The starting design was a 69-residue minibinder with no reliably predicted way of sitting on its target, a PqqD family protein from Eubacteriales (the sequence may cover just one domain).

Target sequence: MNLEKIPQSKTLNWQVKGGYVLINALSGKLMMNETSSLIWRKIDGSLSIQEIIEEIFQEYKKDNTIKYIEEIVCEAIQDFIDKGLLILKEEDDLDGWLQYE

Starting binder sequence: QLKRRPVMLEFDDAIEFIKANNLLAILTGKDDEEEVHSGGSDFELFNQKVPITEEEAKSLIKKMKKVLQ

In silico complex, binder last:
């Protein structure tokens, strides 16, 4: 997985209750566990995957290696893609998809 | 302390997870929403009445106490 890409959530209805993300996906209603919810809530359309990993690592580095954080973040993001919840953008894709003159 | 792998549960499994972890009061309580995100004109969320009556909630809590110790 290219860590320089920027995850962008699709236009979905979701909420947080008790620290758990509840989301209304095309496949049906989903509940994210604590780990998935933490990672999902870092996805704001601005942070790259690498930046998300670094933020989580700074918070949890006492008991977790950066390699483990990378592994679980990439696993979660792939799960989100597989369920149709987000897409990956290029890091400098600010106006790259606009074609108006 | 991120010892749990990232997991997403489909509705039926989510209900079992909620029951097993005593989360029903959090999801059905009046002070339970930390944030809400709407991406369209219409949406259905777990707020739209998890079909659990007061009697079912009492039964679930009793069952979970038995399972958890």
């Amino acid at each position: 997985m290219n860590l320089e890409k920027i995850p962008q959530s699709k236009t979905l209805n979701w909420q947080v209750k008790g620290g758990y993300v509840l989301i209304n996906a095309l496949s049906g209603k989903l509940m994210m566990n604590e780990t998935s919810s933490l990672i999902w809530r870092k996805i704001d359309g601005s942070l790259s995957i690498q930046e998300i990993i670094e933020e989580i690592f700074q918070e949890y580095k006492k008991d977790n290696t950066i390699k483990y954080i990378e592994e679980i973040v990439c696993e979660a993001i792939q799960d989100f893609i597989d369920k149709g919840l987000l897409i990956l953008k290029e890091e400098d894709d600010l106006d790259g998809w606009l074609q108006y003159e | 302390q991120l010892k749990r792998r990232p997991v997403m549960l489909e509705f039926d499994d989510a209900i079992e997870f909620i029951k097993a972890n005593n989360l029903l009061a959090i999801l059905t309580g009046k002070d339970d929403e930390e944030e809400v995100h709407s991406g369209g004109s219409d949406f259905e969320l777990f707020n739209q009445k998890v079909p659990i009556t007061e009697e079912e909630a009492k039964s679930l809590i009793k069952k979970m106490k038995k399972v958890l110790q």

All structures and binding effects described here are computed estimates, which only experiments could confirm. Each round made one or more swaps in the binder and compared the result with the reference, meaning the best design up to that point.

## Round 1: Leu9→Val

Predicted affinity for the Leu9→Val variant rose sharply. The binder now took up a defined position, with Val9, in its first strand, hydrogen-bonded backbone to backbone with target Met31. Valine branches at its beta carbon and favors extended backbones, so it may have helped this strand pair with the target's. The variant became the reference.

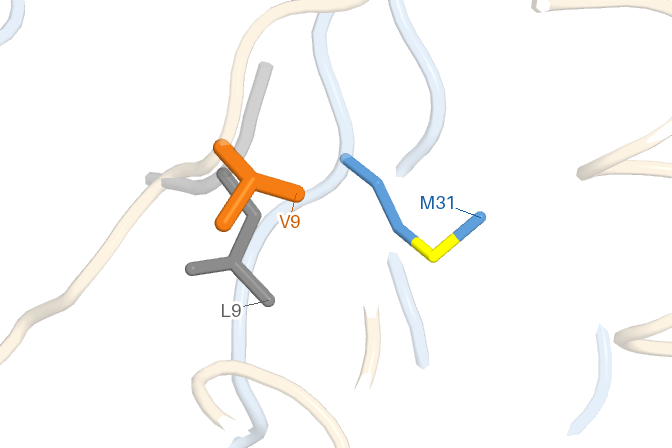
Leu9→Val beside target Met31, with the old side chain in gray, the new one in orange and the target in blue. Only one of the repeated predictions is pictured each time, with dashes for its possible hydrogen bonds; the text goes by what most predictions agree on, which may be fewer bonds.

## Round 2: Arg5→Lys/Val7→Ala/Phe11→Leu

Next came Arg5→Lys/Val7→Ala/Phe11→Leu. It badly hurt predicted binding, left no dependable pose and was dropped. In the reference, Arg5 formed salt bridges with target Glu71 and Glu75, Val7 rested against target Asn33, and Phe11 lay on target Lys29 and Met31. Each swap kept the chemical class but reduced the side chain, which suggests that shape and reach mattered at one or more of these sites.

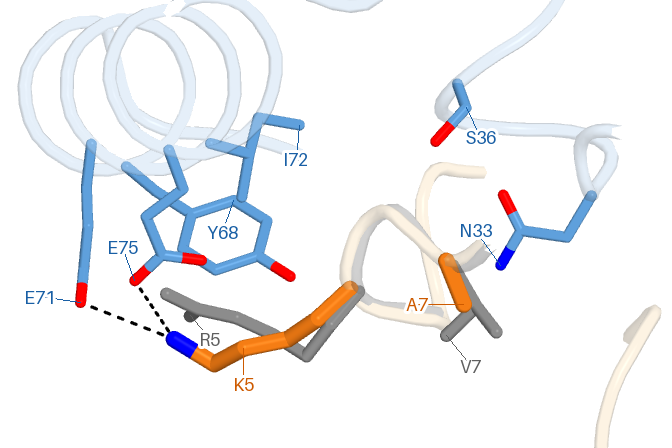
Arg5→Lys/Val7→Ala with target Asn33, Ser36, Tyr68, Glu71, Ile72 and Glu75.

## Round 3: Asp13→Thr/Gly39→Glu

With Asp13→Thr/Gly39→Glu, affinity was expected to stay about where it was. Binder position 13 only grazed target Lys29 in either form. Gly39 had made backbone hydrogen bonds to target Leu12 and Asn13, whereas Glu39 found no lasting partner. Binder Ser38 and Asp42 picked up bonds to those same residues, so the loop seems to have compensated. Neither swap was kept.

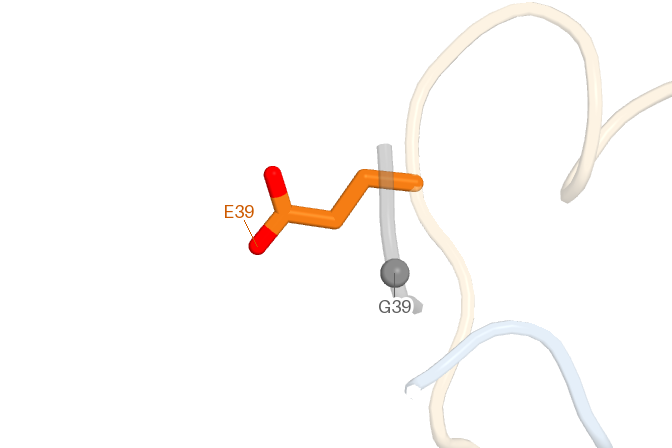
Gly39→Glu, with the old binder laid onto the new pose and no target residue near enough to draw.

## Round 4: Leu2→Tyr/Glu33→Pro/Ser38→Ala

Leu2→Tyr/Glu33→Pro/Ser38→Ala greatly weakened modelled binding. Leu2 had nestled among target Leu38, Tyr60 and Ile72, while Tyr2 engaged only target Tyr68. Ala38 lacked the hydroxyl of Ser38 and lost its hydrogen bond to target Asn13, and Pro33 touched target Gln15 as the glutamate had. Binder Phe17 also lost contact with target Leu22 and Ile23. No single swap could be blamed, and the reference stood.

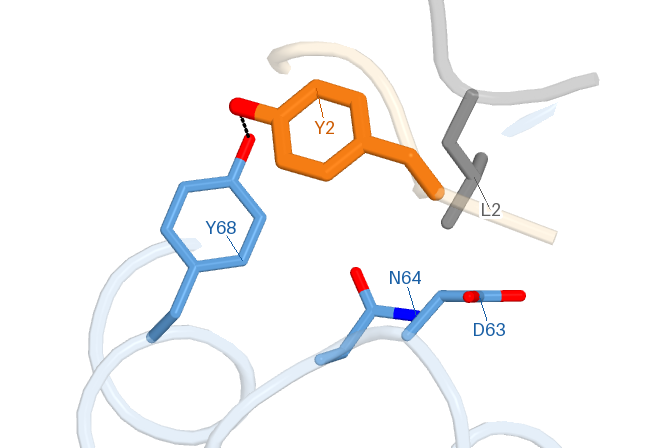
Leu2→Tyr with target Asp63, Asn64 and Tyr68, the old binder laid onto the new pose.

## Round 5: Glu33→Pro/Gly39→Glu

Predicted affinity for the Glu33→Pro/Gly39→Glu variant went up. Pro33 kept the contact with target Gln15, and Glu39 kept a backbone hydrogen bond to target Asn13 but not the one to Leu12. Binder Phe11 and Asn21 also shed contacts, so the interface offered no clear explanation. Adding a proline and removing a glycine both restrict a backbone, and these loops may have become less costly to order. Both swaps were carried forward.

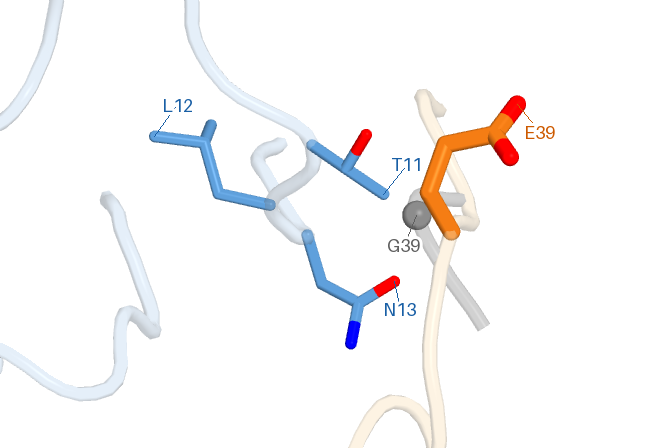
Gly39→Glu with target Thr11, Leu12 and Asn13.

## Round 6: Leu2→Arg/Asp31→Glu/Asp42→Gly

This round brought Leu2→Arg/Asp31→Glu/Asp42→Gly. It helped predicted binding. Arg2 gave up the leucine's hydrophobic contacts and lay against target Tyr68, while neighboring Lys3 took over the contact with target Tyr60 and gained a backbone hydrogen bond to target Asn64. Asp42 had only brushed target Asn13 and Asn24, but Gly42 bonded to Asn24 through its backbone, perhaps because glycine allowed a closer approach. Binder position 31 stayed at the fringe of target Lys17. All three swaps entered the reference, their separate contributions unknown.

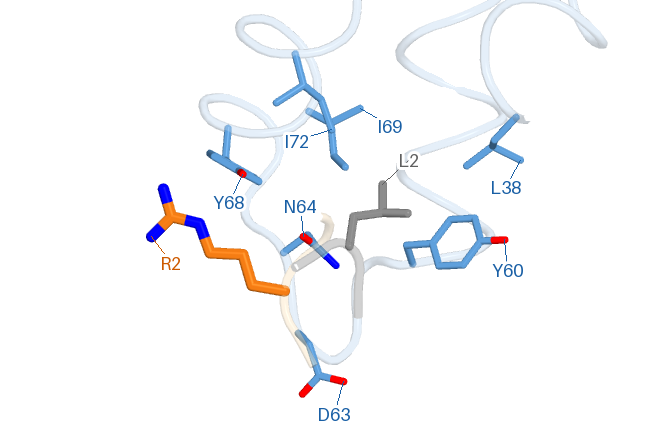
Leu2→Arg with target Leu38, Tyr60, Asp63, Asn64, Tyr68, Ile69 and Ile72.

## Round 7: Arg2→Tyr

With Arg2→Tyr, affinity was expected to fall steeply. Tyr2 still lay against target Tyr68 and even added a hydrogen bond to it, so the local contacts did not explain the drop. Farther away, binder Phe17 lost target Ile23 and Asn24, and binder Leu24 lost target Lys17. Phe17 had also lost contacts when Tyr2 appeared in round 4, suggesting that accommodating the rigid ring disturbed the seating of the first helix. Arg2 stayed.

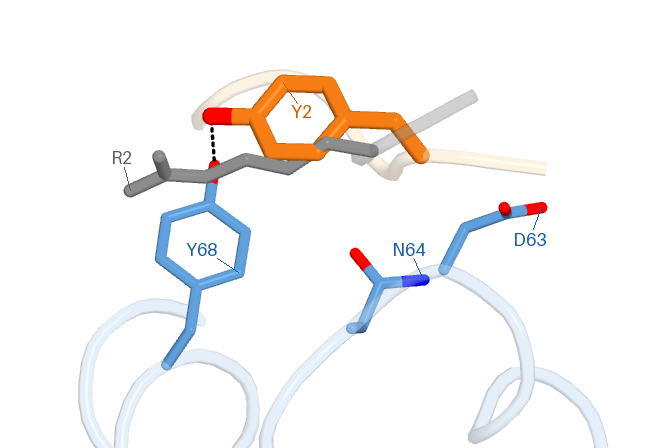
Arg2→Tyr with target Asp63, Asn64 and Tyr68.

## Round 8: Glu34→Phe/Gly40→Lys

Glu34→Phe/Gly40→Lys weakened computed binding. Glu34, in the binder's second strand, had fitted against target Val16, Lys17 and Gly18 and hydrogen-bonded to the backbone of Gly18 and Gly19. Phe34 retained only the backbone pairing with Val16. Binder position 40 held no stable contact either way, making the lost carboxylate the likelier cause. New packing by binder Phe43 did not rescue the variant, which was set aside.

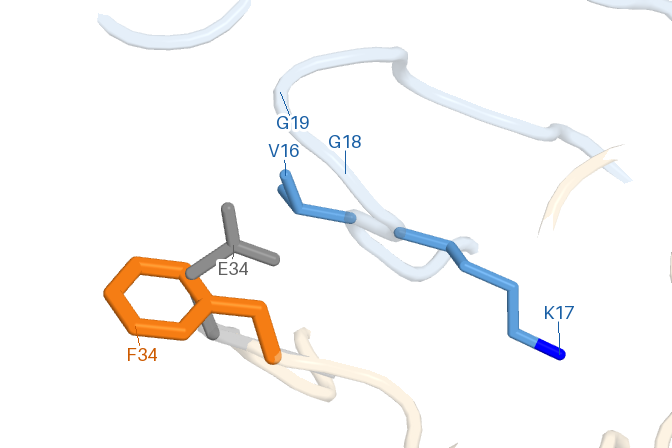
Glu34→Phe with target Val16, Lys17, Gly18 and Gly19.

## Round 9: Lys30→Val/Ser41→Glu

Predicted affinity for the Lys30→Val/Ser41→Glu variant went far down. Lys30 had reached target Gly18, which the shorter valine did not, and binder position 41 had no regular partner before or after. In the binder's first helix, Phe17 lost target Ile23 and Asn24, and Asn21 lost its hydrogen bond to target Lys17. These loop swaps may therefore have acted indirectly, and neither was retained.

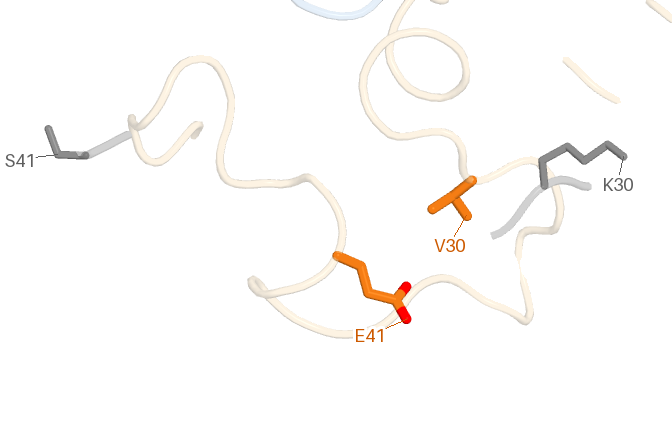
Lys30→Val/Ser41→Glu, with the old binder laid onto the new pose and no target residue within drawing range.

## Round 10: Pro6→Ile

Then came Pro6→Ile. It severely hurt predicted binding, and the binder could no longer be placed with confidence. Pro6 had sat between two target helices, touching Thr35 and Ser36 on one and Ile72, Glu75 and Ala76 on the other. Since isoleucine is also nonpolar, the site probably depended on proline's compact ring or constrained backbone. Pro6 remained.

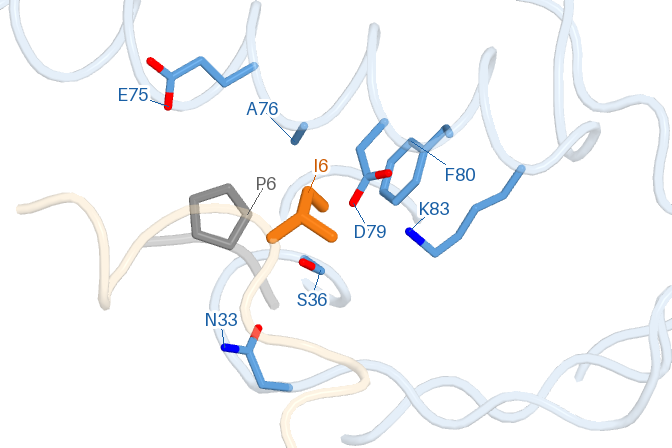
Pro6→Ile with target Asn33, Ser36, Glu75, Ala76, Asp79, Phe80 and Lys83.

## Round 11: Arg4→Asn/Arg5→Glu/Phe43→Leu

With Arg4→Asn/Arg5→Glu/Phe43→Leu, affinity was expected to decrease greatly. Glu5 forfeited the arginine's salt bridges to target Glu71 and Glu75 and put a negative charge beside Glu75. Asn4 preserved the backbone bond to target Thr35, and Leu43 lost only glancing contacts. The pose shifted, and binder Gln1 and Lys3 lost their bonds to target Asp63 and Asn64. Charge reversal was the most plausible cause, though it was not tested alone. The reference held.

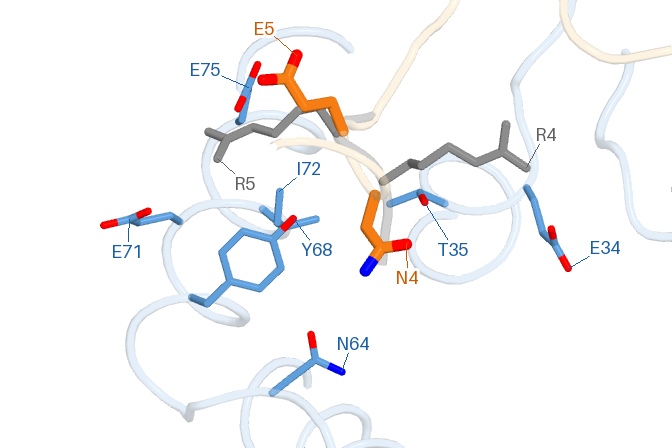
Arg4→Asn/Arg5→Glu with target Glu34, Thr35, Asn64, Tyr68, Glu71, Ile72 and Glu75.

## Round 12: Leu24→Phe/Phe46→Met

Leu24→Phe/Phe46→Met weakened modelled binding by a wide margin. Leu24, in the first helix, had fitted against target Lys17, Tyr20, Leu22 and Met31. Phe46, in the second, had covered target Asn13, Trp14, Gln15, Leu22 and Asn24. Neither replacement kept a consistent contact. Phenylalanine may have been too bulky for the first site, or methionine a poor substitute for a flat ring at the second. Both were discarded.

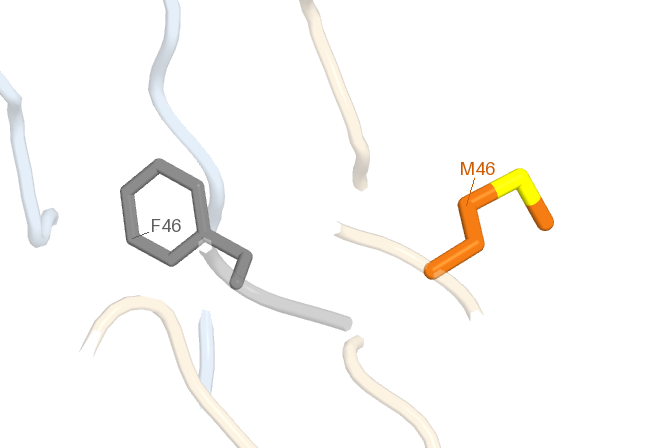
Phe46→Met, with the old binder laid onto the new pose and no target residue close enough to show.

## Round 13: Lys3→Gln/Ala25→Gly

Predicted affinity for the Lys3→Gln/Ala25→Gly variant dropped sharply, and its placement became uncertain. Lys3 had leaned on target Tyr60 while its backbone bonded to target Asn64 and Tyr68. Ala25 had scarcely met target Lys17, but glycine tends to destabilize helices. The cause could thus have been the interface or the binder's own fold, and the reference was unchanged.

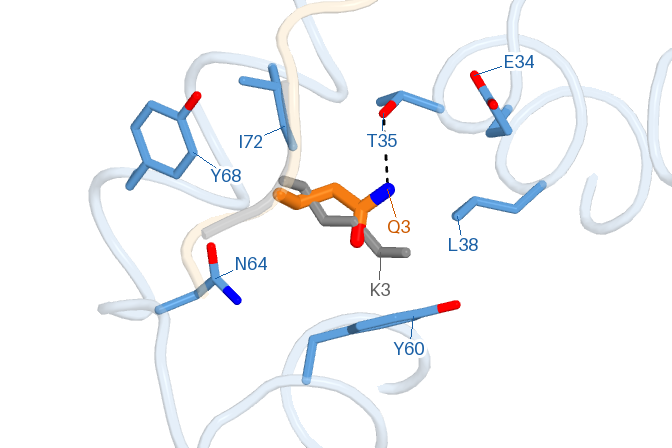
Lys3→Gln with target Glu34, Thr35, Leu38, Tyr60, Asn64, Tyr68 and Ile72.

## Round 14: Phe17→Glu/Ala20→Pro/His37→Phe

The next combination was Phe17→Glu/Ala20→Pro/His37→Phe. It hurt computed binding heavily and gave no trustworthy pose. Phe17 had spread across target Leu22, Ile23, Asn24 and Lys29, a partly nonpolar patch unlikely to suit a carboxylate. Ala20 hardly touched the target, but proline there could have broken the first helix. His37 had paired with and rested against target Trp14. The effects could not be separated, and none of the swaps was kept.

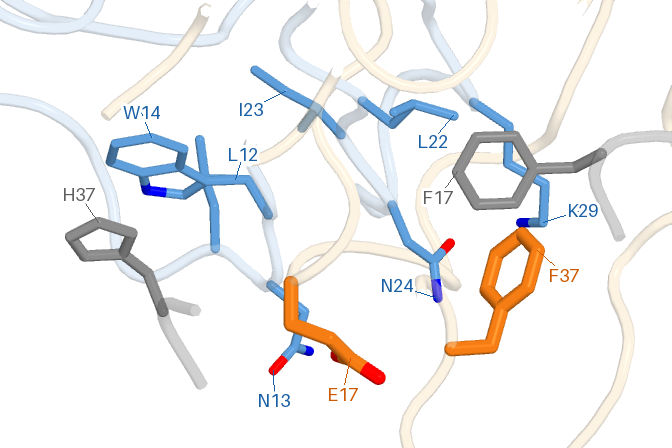
Phe17→Glu/His37→Phe laid onto the earlier design's pose, with target Leu12, Asn13, Trp14, Leu22, Ile23, Asn24 and Lys29.

## Round 15: Glu10→Gln/Thr28→Ile/Gly40→Tyr

With Glu10→Gln/Thr28→Ile/Gly40→Tyr, affinity was expected to be much lower. Gln10 still touched target Leu30 and bonded to the backbone of target Ser27, but the neutral amide lost the salt bridge to target Lys83. Ile28 met target Lys17 in place of Gly18 and Tyr20. Tyr40, like the glycine, had no firm contact, while nearby Glu39 and Gly42 lost their bonds to target Asn13 and Asn24. Any of the three swaps could have contributed, and all were dropped.

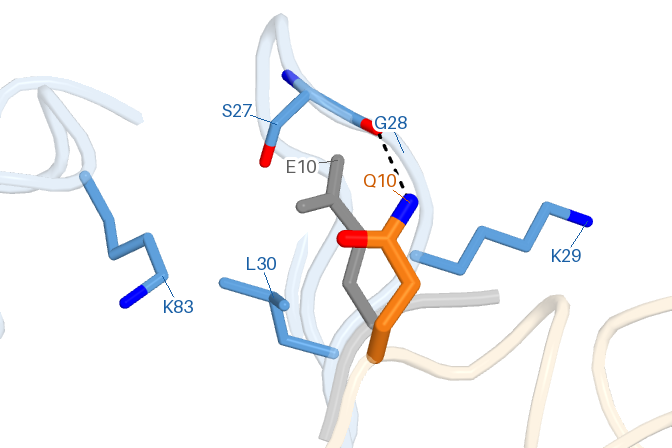
Glu10→Gln with target Ser27, Gly28, Lys29, Leu30 and Lys83.

## Round 16: Leu24→Glu/His37→Tyr/Phe46→Val

Leu24→Glu/His37→Tyr/Phe46→Val greatly weakened predicted binding and left the pose unresolved. It put a charge where Leu24 had met target Tyr20, Leu22 and Met31, enlarged the ring beside target Trp14, and replaced the broad face of Phe46 with a small side chain. Together with round 12, this pointed to binder positions 24 and 46 as anchors, although they were never changed apart. The reference stood.

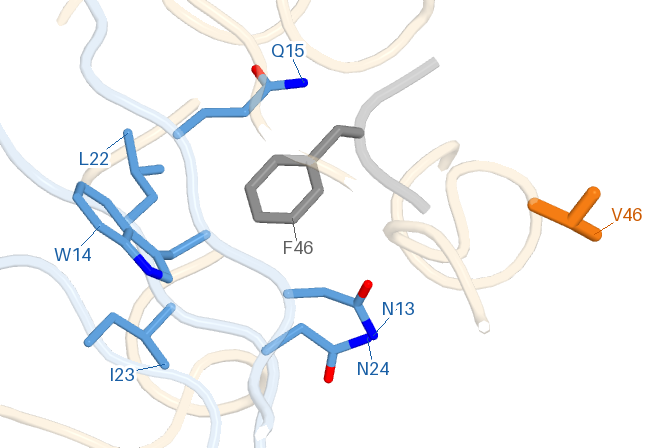
Phe46→Val laid onto the earlier design's pose, with target Asn13, Trp14, Gln15, Leu22, Ile23 and Asn24.

## Round 17: Glu34→Lys

Predicted affinity for the Glu34→Lys variant fell a long way, and no convincing pose remained. Glutamate can accept hydrogen bonds from backbone amides, as it apparently did at target Gly18 and Gly19. Neither lysine nor the phenylalanine of round 8 has a side chain that can do so, which would fit both losses. Lysine may also have been repelled by target Lys17. Glu34 was retained.

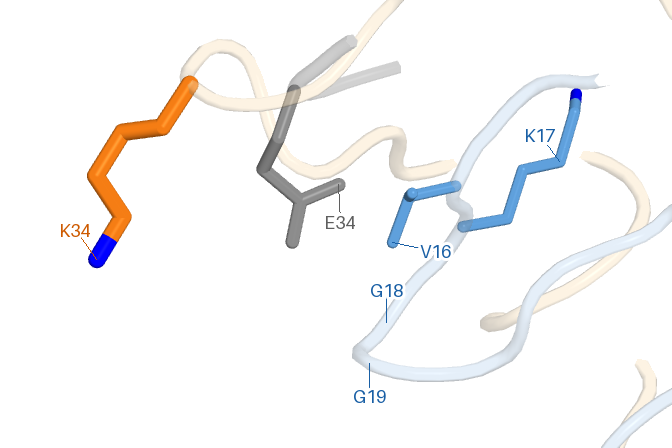
Glu34→Lys with target Val16, Lys17, Gly18 and Gly19.

## The resulting design

The best design was the one from round 6, carrying Leu2→Arg/Leu9→Val/Asp31→Glu/Glu33→Pro/Gly39→Glu/Asp42→Gly. It had a confidently modelled interface and was predicted to bind far better than the start.

Final binder sequence: QRKRRPVMVEFDDAIEFIKANNLLAILTGKEDPEEVHSEGSGFELFNQKVPITEEEAKSLIKKMKKVLQ

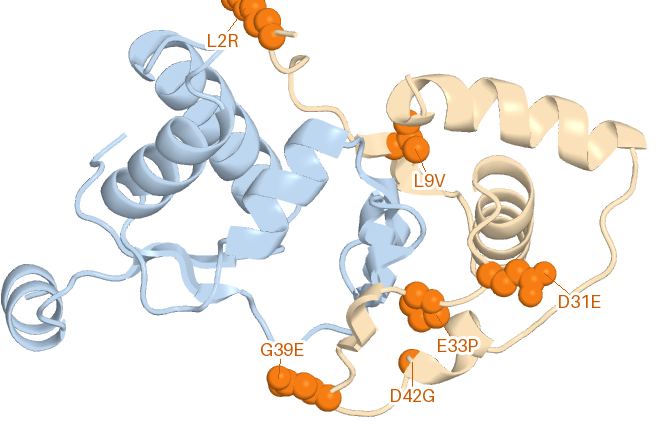
The whole final complex, with the target in pale blue, the binder in pale orange and the side chains that differ from the start as orange spheres.

## What the target wants

Along the target's helices, the predictions favored a positively charged binder N-terminus. Arg5 paired with target Glu71 and Glu75, Lys3 lay on target Tyr60, and arginine did much better than tyrosine at position 2. Position 6 called for proline, with isoleucine a poor substitute.

Along the target's strands, they favored backbone pairing in two places: binder Val9 and Phe11 with target Met31 and Lys29, and binder Glu34, Glu35 and His37 with target Val16 and Trp14. Single swaps supported valine over leucine at position 9 and glutamate over lysine at 34. Binder Glu10 and Glu35 added salt bridges to target Lys83 and Arg41. Around target Leu22, the preferred binder side chains were hydrophobic: phenylalanine at 17 and 46 and leucine at 24. That preference rested on combined swaps, as did the one for Pro33, Glu39 and Gly42 in the binder's loops.

The predictions argued against reversing the charge at binder positions 5 or 34, placing acids at 17 or 24, and putting proline or glycine in the first helix, though of these only the reversal at 34 was tested alone. They also favored preserving side-chain shape at closely packed positions, where even chemically similar replacements came with large losses in computed binding.